# Design review: a minibinder against a Dreissena polymorpha protein-tyrosine-phosphatase

The target was a protein-tyrosine-phosphatase from Dreissena polymorpha.

Target sequence: MYPRLCEGKIHELHMQTAGACNVSPINMHLTTSSSDDLQVLPTELLSHLYIGDERHSTNAVSLNRVGITAILSVSTSGADKQFPEFVYKWIPIHDNVSENISAWFQEALLFIDFIRENGGKTLVHCKAGVSRSATICIAYLMVYKSFSLDQAFDFVQSKRSIVAPNLSFMQQLSEFERLLLATNTRSSYMTSSPSMTPLLTCAKTSEVSGQQGTLGNCFVF

Starting binder sequence: MLEELLRRFDEFAEGFREKRRRQGLSEDEIIELINKNEAFKALMKEMRKYVSIKELLDLIQEKILR

In silico complex, binder last:
């Protein structure tokens, strides 16, 4: 028997009828400041690394609260509004199967490490925080933490459950793993600053050089 | 449980192969169809409980993309 047909339907259609029928805790969620803490903050992956979406990237108050100092945007349009307190890097990539995101791995990972070495925190974001930004963060964890692809993917997804790089990006990550294992590059990367480090210490991050592919702190693959 | 998931995988794979044959789809086009199929992605997420990402990508290569 239906103890309360309305309640049963509410369970299945909770998101559409929750305001109408309510035994639901929805009012509790709506009346707290939880939107400031749970929904506007990017997801912490490491003490220096955060993942999020475009809305996180434009919320300077929230970014300053968690201590973000740099924004790595993996998107089709550059940031139209850049806040002066953040260091910006832009990777111009669509979320589609024809994009070669792995060609950007070295540049992206060097940026994240540069910010970390200077005591900063990086937000890596795309439009939805699902595919492009996740791909970059997974690649970073594979190098920085020596995670397998499985370990890095599971780690990021455990923190942000909607993470799902597109199939082509997953294939590129699998090839990246093969490359790292074949060259033992994780070990080399973790044990030394590359000889390119002097370039980074010499130049402050004066981003007048749009040609970022030649900067500096290169992976020693 | 993995046996049931593999059976469902094979059903999807046959559907993708048949569609690729009927429509003459390129590899990129079939990858895009896989990428948009929410039911198949949910199945792959379930299969991840039992198989590595490499094993799952190998299955896709062997049974769908070959």
């Amino acid at each position: 028997m239906y103890p309360r047909l309305c309640e049963g339907k509410i369970h299945e259609l909770h998101m559409q009828t929750a305001g109408a029928c309510n035994v639901s805790p929805i009012n509790m969620h709506l009346t707290t400041s939880s939107s400031d803490d749970l929904q506007v903050l990017p997801t912490e992956l490491l003490s220096h690394l955060y993942i999020g979406d475009e809305r996180h990237s434009t919320n300077a108050v929230s970014l300053n609260r968690v201590g973000i100092t740099a924004i790595l945007s993996v998107s089709t349009s550059g940031a139209d509004k850049q806040f002066p307190e953040f260091v910006y890097k832009w990777i111009p990539i669509h979320d589609n199967v024809s994009e070669n995101i792995s060609a950007w791995f070295q540049e992206a990972l060097l940026f994240i490490d540069f910010i970390r070495e200077n005591g900063g925190k990086t937000l890596v974001h795309c439009k939805a925080g699902v595919s492009r930004s996740a791909t970059i963060c997974i690649a970073y964890l594979m190098v920085y933490k020596s995670f397998s692809l499985d370990q890095a993917f599971d780690f990021v997804q455990s923190k942000r459950s909607i993470v799902a790089p597109n199939l082509s990006f997953m294939q590129q990550l699998s090839e990246f793993e093969r490359l790292l294992l074949a060259t033992n590059t994780r070990s080399s990367y973790m044990t030394s600053s590359p000889s390119m480090t002097p370039l980074l210490t010499c130049a402050k991050t004066s981003e007048v050089s749009g040609q970022q592919g030649t900067l500096g702190n290169c992976f020693v693959f | 449980m993995l046996e049931e998931l593999l059976r469902r995988f094979d059903e999807f794979a046959e559907g993708f192969r048949e569609k690729r044959r009927r429509q003459g789809l390129s590899e990129d086009e079939i990858i895009e169809l896989i990428n948009k199929n929410e039911a198949f992605k949910a199945l792959m997420k379930e299969m991840r409980k039992y198989v590595s990402i490499k094993e799952l990508l190998d299955l896709i290569q062997e049974k769908i993309l070959r």

All structures and binding effects described here, however plausible, were computed rather than measured.

## Round 1: positions 28 and 57

The starting binder, the first template, received D to E at position 28 and L to E at position 57. D28 in helix 2 had only grazed target V97, while L57 in helix 4 lay against target M170 and Q171.

The variant was predicted to bind more weakly and was dropped. E28 reached V97, and E57 kept Q171 and hydrogen-bonded to target S174, but lost M170. The new polar bond may not have repaid the loss of hydrophobic contact with methionine.

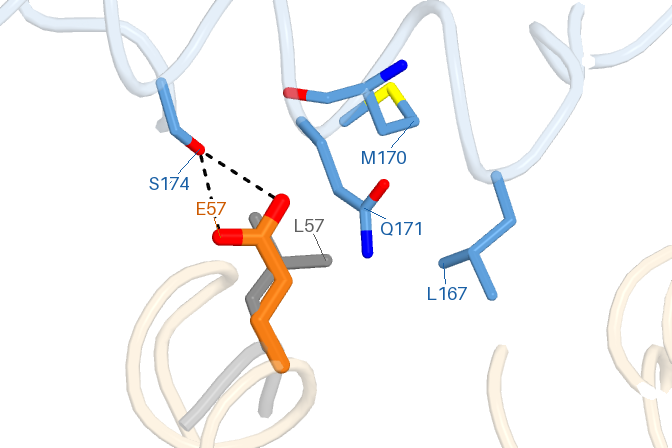
L to E at position 57, with the old side chain in gray, the new one in orange, and target L167, M170, Q171 and S174 in blue. The close-ups each come from a single predicted structure, whose polar contacts are dashed; some don't hold up in repeat predictions, and the text doesn't count them.

## Round 2: positions 32 and 45

The mutations were E to V at position 32 and K to R at position 45. E32 in helix 2 had brushed target V97, and K45 in helix 3 had no lasting contact.

This pair underperformed the template in silico. Neither new side chain engaged the target steadily, so the contacts offered little explanation.

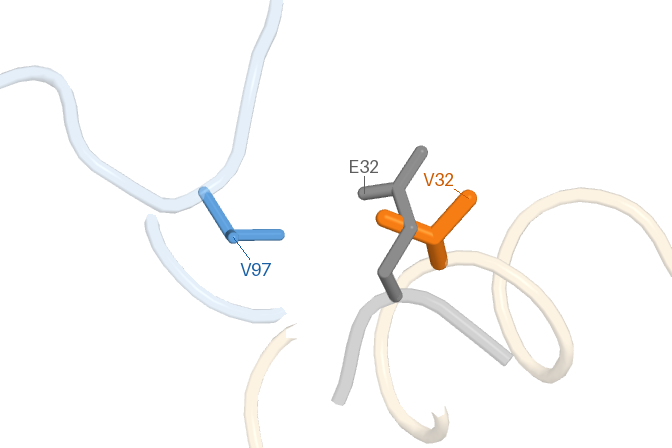
E to V at position 32, shown with target V97.

## Round 3: positions 53 and 60

Helix 4 received I to L at position 53 and I to H at position 60. I53 had nestled among target L149, D150, F153 and M170, with its backbone hydrogen-bonded to D150. I60 had rested on target L167.

Together the mutations were predicted to destabilize the complex greatly. L53 kept the hydrogen bond but no longer packed against D150, and H60 still met L167. The binder shifted, and its L57 lost target Q171. Altered branching at 53 or a polar ring against the target's leucine could have been responsible.

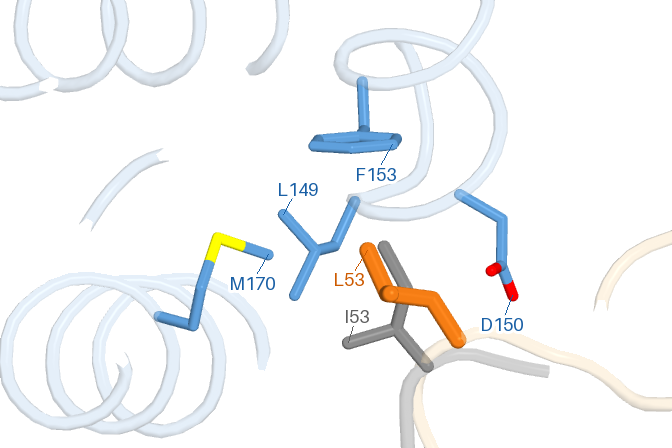
I to L at position 53, shown with target L149, D150, F153 and M170.

## Round 4: positions 31 and 61

This round combined I to V at position 31 with Q to M at position 61. I31 in helix 2 had leaned on target V97 and L167, while Q61 in helix 4 skimmed target Q171.

The result was expected to be a weaker binder than the template. Both positions kept their partners, leaving the cause unclear, although the smaller valine may have filled its space less well.

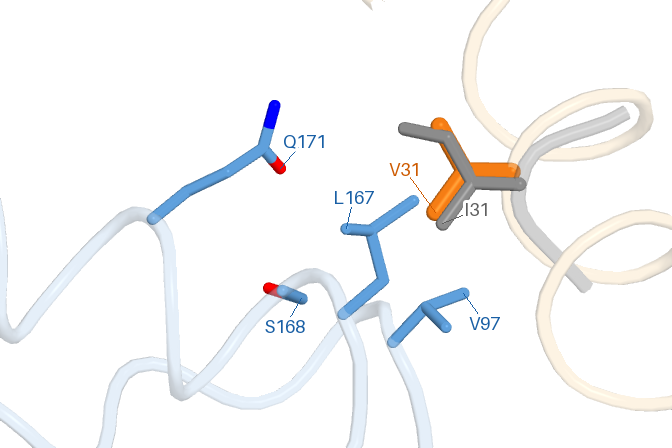
I to V at position 31, shown with target V97, L167, S168 and Q171.

## Round 5: positions 45 and 57

K to Y at position 45 accompanied L to T at position 57. K45 had lacked a steady partner, whereas L57 had covered target M170 and Q171.

Predicted binding was far weaker. Y45 reached target F153 and A164, and binder R48 added packing against target D150, but T57 retained only Q171. As in round 1, losing hydrophobic contact with M170 may have outweighed the additions.

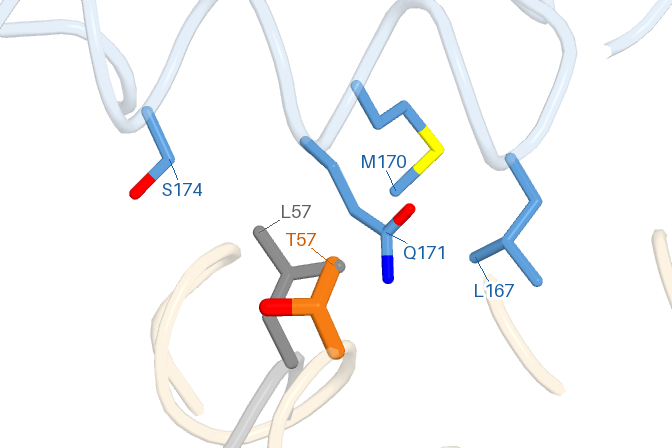
L to T at position 57, shown with target L167, M170, Q171 and S174.

## Round 6: positions 19 and 31

The binder received K to I at position 19 and I to L at position 31. K19 in helix 1 had made no lasting target contact, and I31 had leaned on target V97 and L167.

The variant was predicted to bind more tightly and became the template, carrying both mutations forward. L31 kept the same partners, and I19 did not engage the target. Leucine may have fitted the hydrophobic patch better, but an effect of I19 on the binder's own fold could not be excluded.

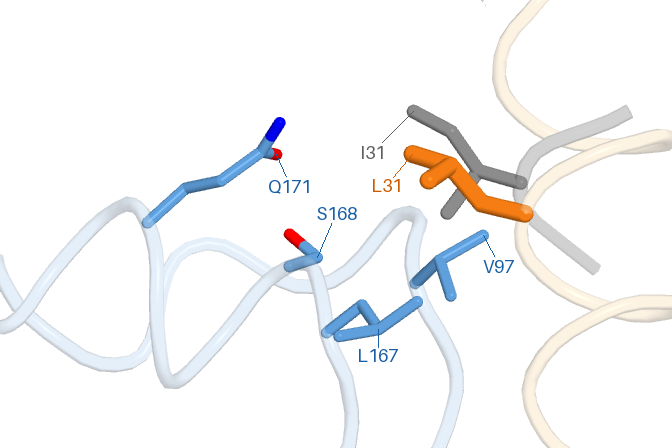
I to L at position 31, shown with target V97, L167, S168 and Q171.

## Round 7: positions 28 and 31

Next came D to A at position 28 and L to F at position 31. In the new template, D28 and L31 both rested on target V97, and L31 also met target L167.

The pair underperformed in silico. A28 hardly reached V97, while F31 kept both partners and added target Q171. The ring may have been too bulky, or the reduced contact at 28 may have mattered.

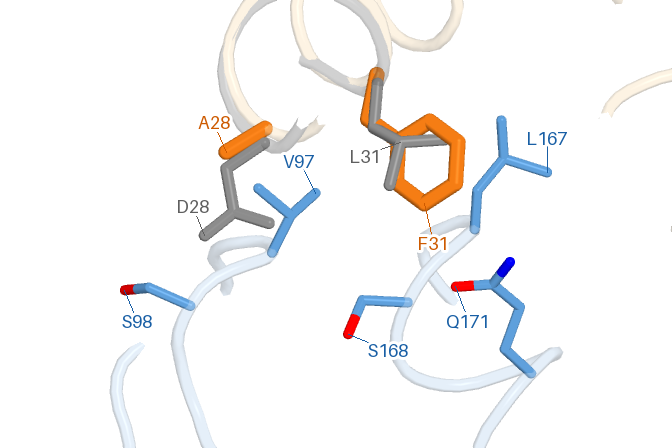
L to F at position 31 and D to A at position 28, shown with target V97, L167 and Q171.

## Round 8: positions 32 and 53

E to Q at position 32 was paired with I to A at position 53. In this template E32 lay against target V97, and I53 filled the pocket formed by target L149, D150, F153 and M170.

The changes were predicted to destabilize the complex. Q32 kept V97, but A53 held only F153 and the backbone bond to D150. The binder shifted: its S52 and K54 hydrogen-bonded to D150 and K54 paired with target E177, while its R48 lost D150 and its D28 lost V97. The new polar links apparently did not make up for an underfilled pocket.

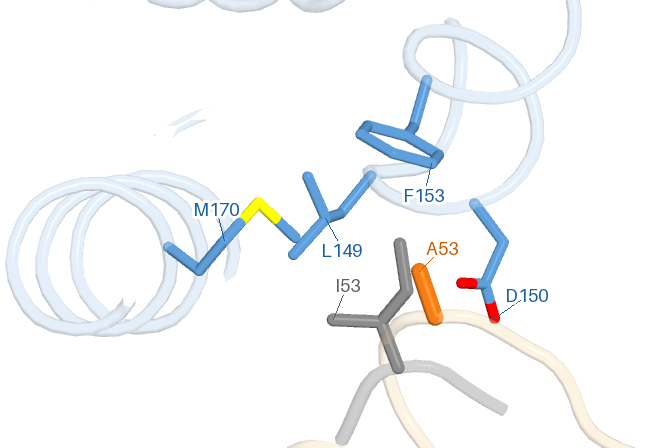
I to A at position 53, shown with target L149, D150, F153 and M170.

## Round 9: positions 32 and 65

The mutations were E to K at position 32 and L to Y at position 65. E32 had contacted target V97, and L65, near the end of helix 4, had grazed target Q171.

This variant was expected to be a weaker binder. K32 stayed on V97, and Y65 found no steady partner. Binder N35 gained V97 as binder D28 lost it, and binder M44 reached target L167. These exchanges did not clearly explain the result.

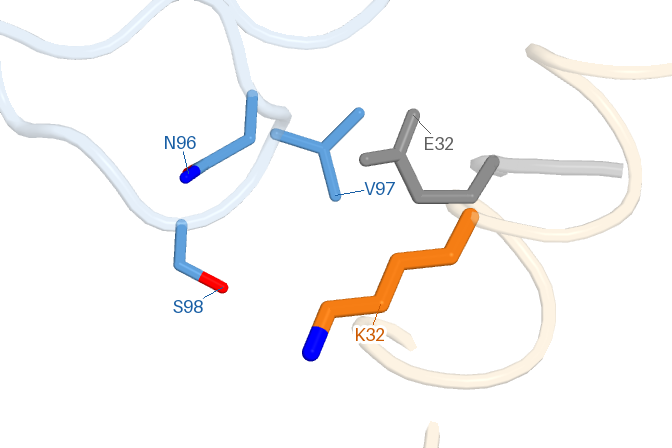
E to K at position 32, shown with target N96, V97 and S98.

## Round 10: positions 35 and 44

This round combined N to D at position 35 with M to R at position 44. N35 in helix 2 had touched target N166 and hydrogen-bonded to the backbone of target L167. M44 in helix 3 had no lasting contact.

The variant outperformed the template in silico and replaced it, with both mutations retained. D35 preserved the old interactions, and both D35 and R44 now pressed against L167. Binder L31 gained target S168, while binder D28 lost target V97. A carboxylate can be a good acceptor for a backbone NH, and arginine's long chain may have helped enclose L167, but neither mutation was tested alone.

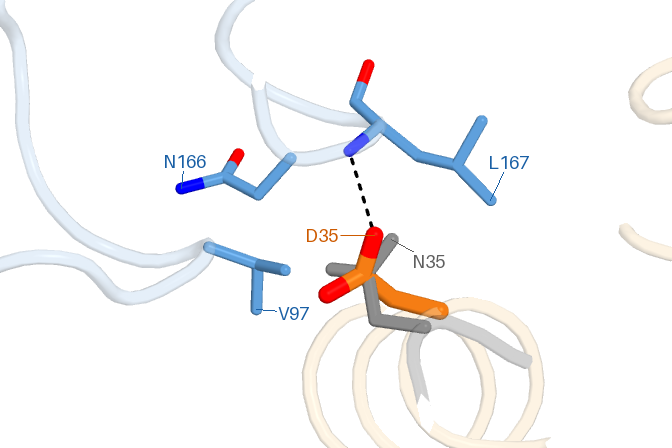
N to D at position 35, shown with target V97, N166 and L167.

## Round 11: positions 31 and 32

Helix 2 received L to A at position 31 and E to L at position 32. L31 had spanned target V97, L167 and S168, with E32 also on V97.

The variant was predicted to bind much more weakly than the new template. A31 only brushed V97 and L167, L32 made no steady contact, and binder R44 lost L167. Alanine was probably too short to hold this patch together.

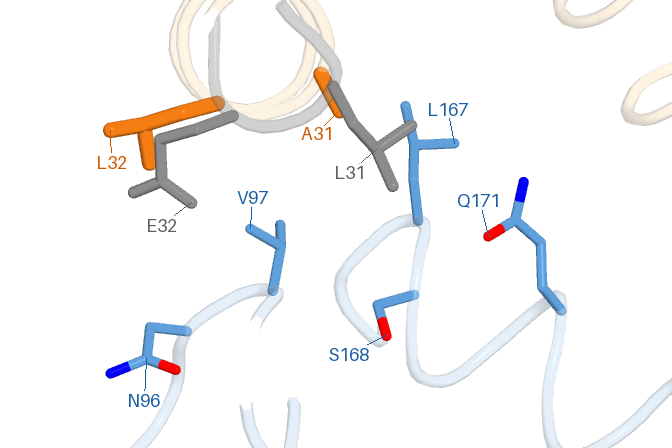
L to A at position 31 and E to L at position 32, shown with target V97, L167 and S168.

## Round 12: positions 53 and 60

I to V at position 53 accompanied I to L at position 60. I53 had occupied the pocket of target L149, D150, F153 and M170, and I60 had rested on target L167.

Although conservative, the pair underperformed by a wide margin in silico. V53 lost L149 and M170, and L60 scarcely reached L167. Binder E32, D35 and S52 gained contacts, but binder L31, I34 and R48 lost target S168, L167 and D150, respectively. Side-chain shape on helix 4 seemed to matter beyond hydrophobicity alone.

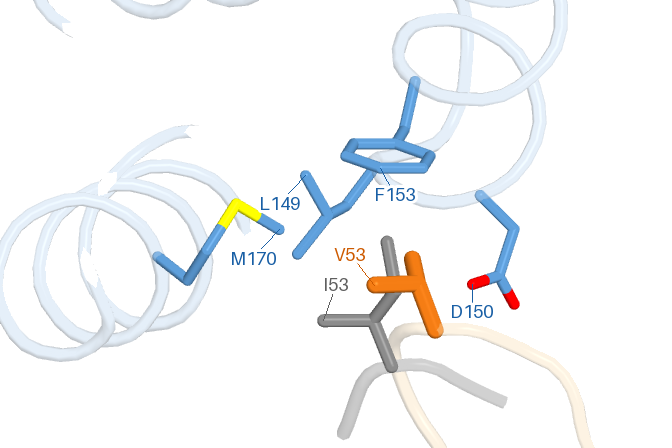
I to V at position 53, shown with target L149, D150, F153 and M170.

## Round 13: positions 32 and 60

The binder received E to W at position 32 and I to S at position 60. E32 had touched target V97, and I60 had touched target L167.

A large destabilization of the complex was predicted. W32 spread across target D95, N96, V97 and N166, but S60 disengaged. Binder I34 also lost L167, and binder L31 lost target S168. Uncovering L167 probably cost more than tryptophan could recover on the loops.

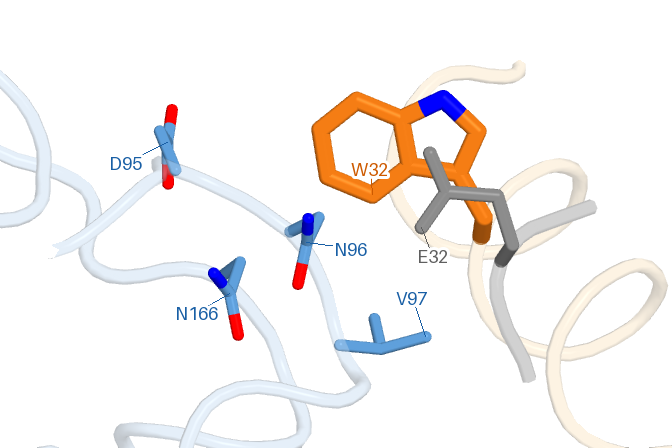
E to W at position 32, shown with target D95, N96, V97 and N166.

## Round 14: positions 53 and 57

The mutations were I to S at position 53 and L to F at position 57. I53 had filled the pocket around target F153, and L57 had met target Q171, with both touching target M170.

The design was expected to be a far weaker binder. S53 hydrogen-bonded to target D150 through both backbone and side chain but gave up the pocket packing. F57 traded M170 for target L167, while binder L31 and E32 lost target S168 and V97, respectively. Leaving the hydrophobic pocket unfilled was a likely cause.

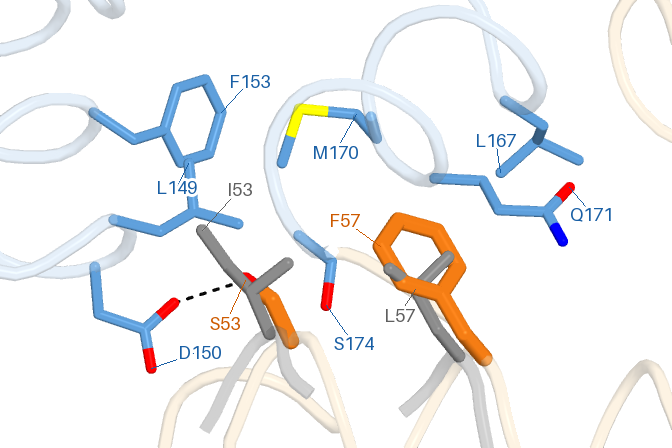
I to S at position 53 and L to F at position 57, shown with target D150, F153, L167, M170 and Q171.

## Round 15: positions 48 and 57

R to Y at position 48 was paired with L to E at position 57. R48 in helix 3 had formed salt bridges with target D150 and D154, and L57 had covered target M170 and Q171.

The variant underperformed severely in silico and could not be placed reliably on the target, so its contacts were unknown. Tyrosine lacks the charge to pair with aspartates, which may have compounded the suspected cost of E57 from round 1.

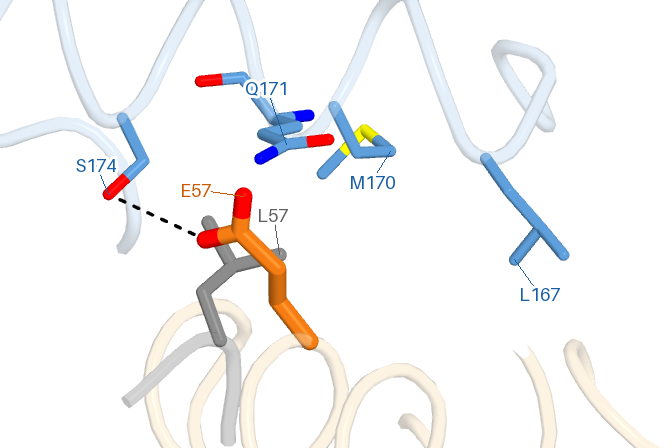
L to E at position 57, shown with target L167, M170, Q171 and S174.

## Round 16: positions 35 and 48

This round combined D to L at position 35 with R to I at position 48. D35 had contacted target N166 and L167, bonding to the latter's backbone, and R48 had bridged target D150 and D154.

Much weaker binding was predicted, again without a trustworthy arrangement of the complex. Neither hydrophobic side chain could supply the former polar bonds, suggesting that one or both of those anchors helped orient the binder.

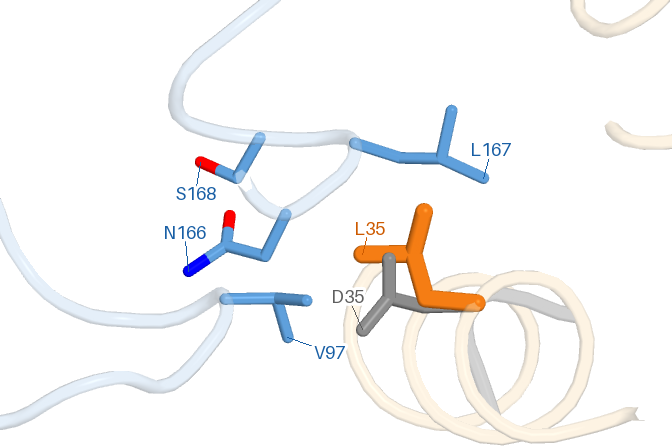
D to L at position 35, with the variant laid onto the template's pose beside target V97, N166, L167 and S168.

## Round 17: positions 44 and 53

R to E at position 44 accompanied I to V at position 53. R44 had lain against target L167, and I53 among target L149, D150, F153 and M170.

The pair was predicted to destabilize the complex strongly. E44 had no steady partner, and V53 kept its backbone bond but packed against only L149 and F153. Binder K54 paired with target E177, while binder L31, R48 and L57 lost target S168, D150 and Q171, respectively. Valine again seemed too short to reach M170, though the charge reversal may also have contributed.

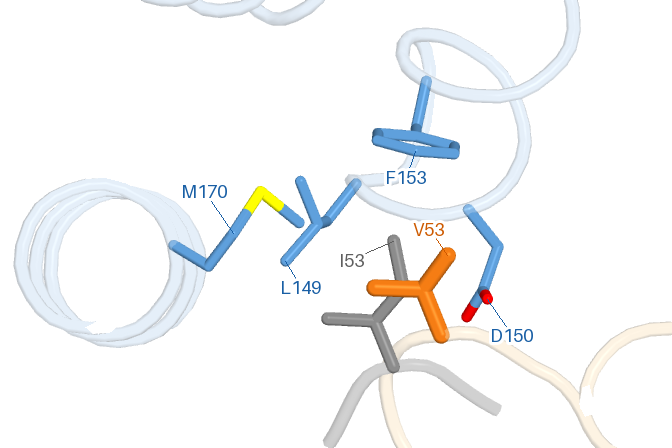
I to V at position 53, shown with target L149, D150, F153 and M170.

## The resulting design

The best design was the template from round 10, carrying K to I at position 19, I to L at position 31, N to D at position 35 and M to R at position 44. It was predicted to bind far more tightly than the starting binder, with a confidently modelled interface.

Final sequence: MLEELLRRFDEFAEGFREIRRRQGLSEDEILELIDKNEAFKALRKEMRKYVSIKELLDLIQEKILR

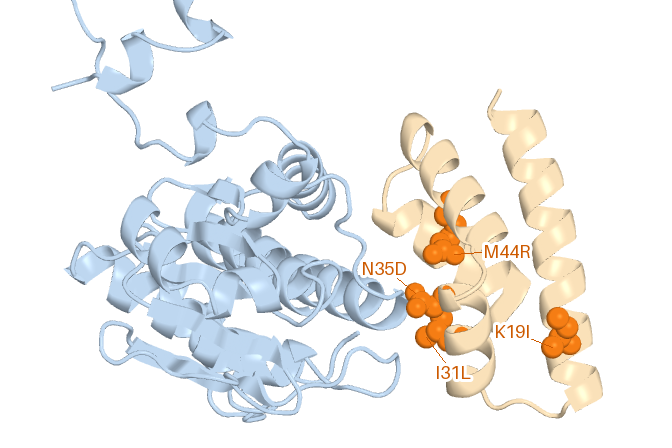
The final complex, with the target in pale blue, the binder in pale orange, and side chains that differ from the start as orange spheres.

## What this target wants from a binder

The predictions favored closely fitting aliphatic side chains on two neighboring patches. On one, binder I53 filled the pocket of target L149, D150, F153 and M170, with binder L57 covering M170 and target Q171. On the other, binder L31, I34 and I60 surrounded target L167, with binder L31 and E32 also meeting target V97. Position 34 was never varied.

Around this core, the favored binder residues were D35, hydrogen-bonded to the backbone of target L167, R44 alongside that leucine, and a positively charged R48 facing target D150 and D154. Both variants lacking R48 lost a reliable binding mode.

The predictions argued against shrinking positions 31 or 53, placing polar residues at 57 or 60, and assuming that similar side chains could replace the isoleucines of helix 4. Added aromatic contacts and new hydrogen bonds did not rescue variants that lost core packing. Because mutations always came in pairs, each single-position preference remained an inference.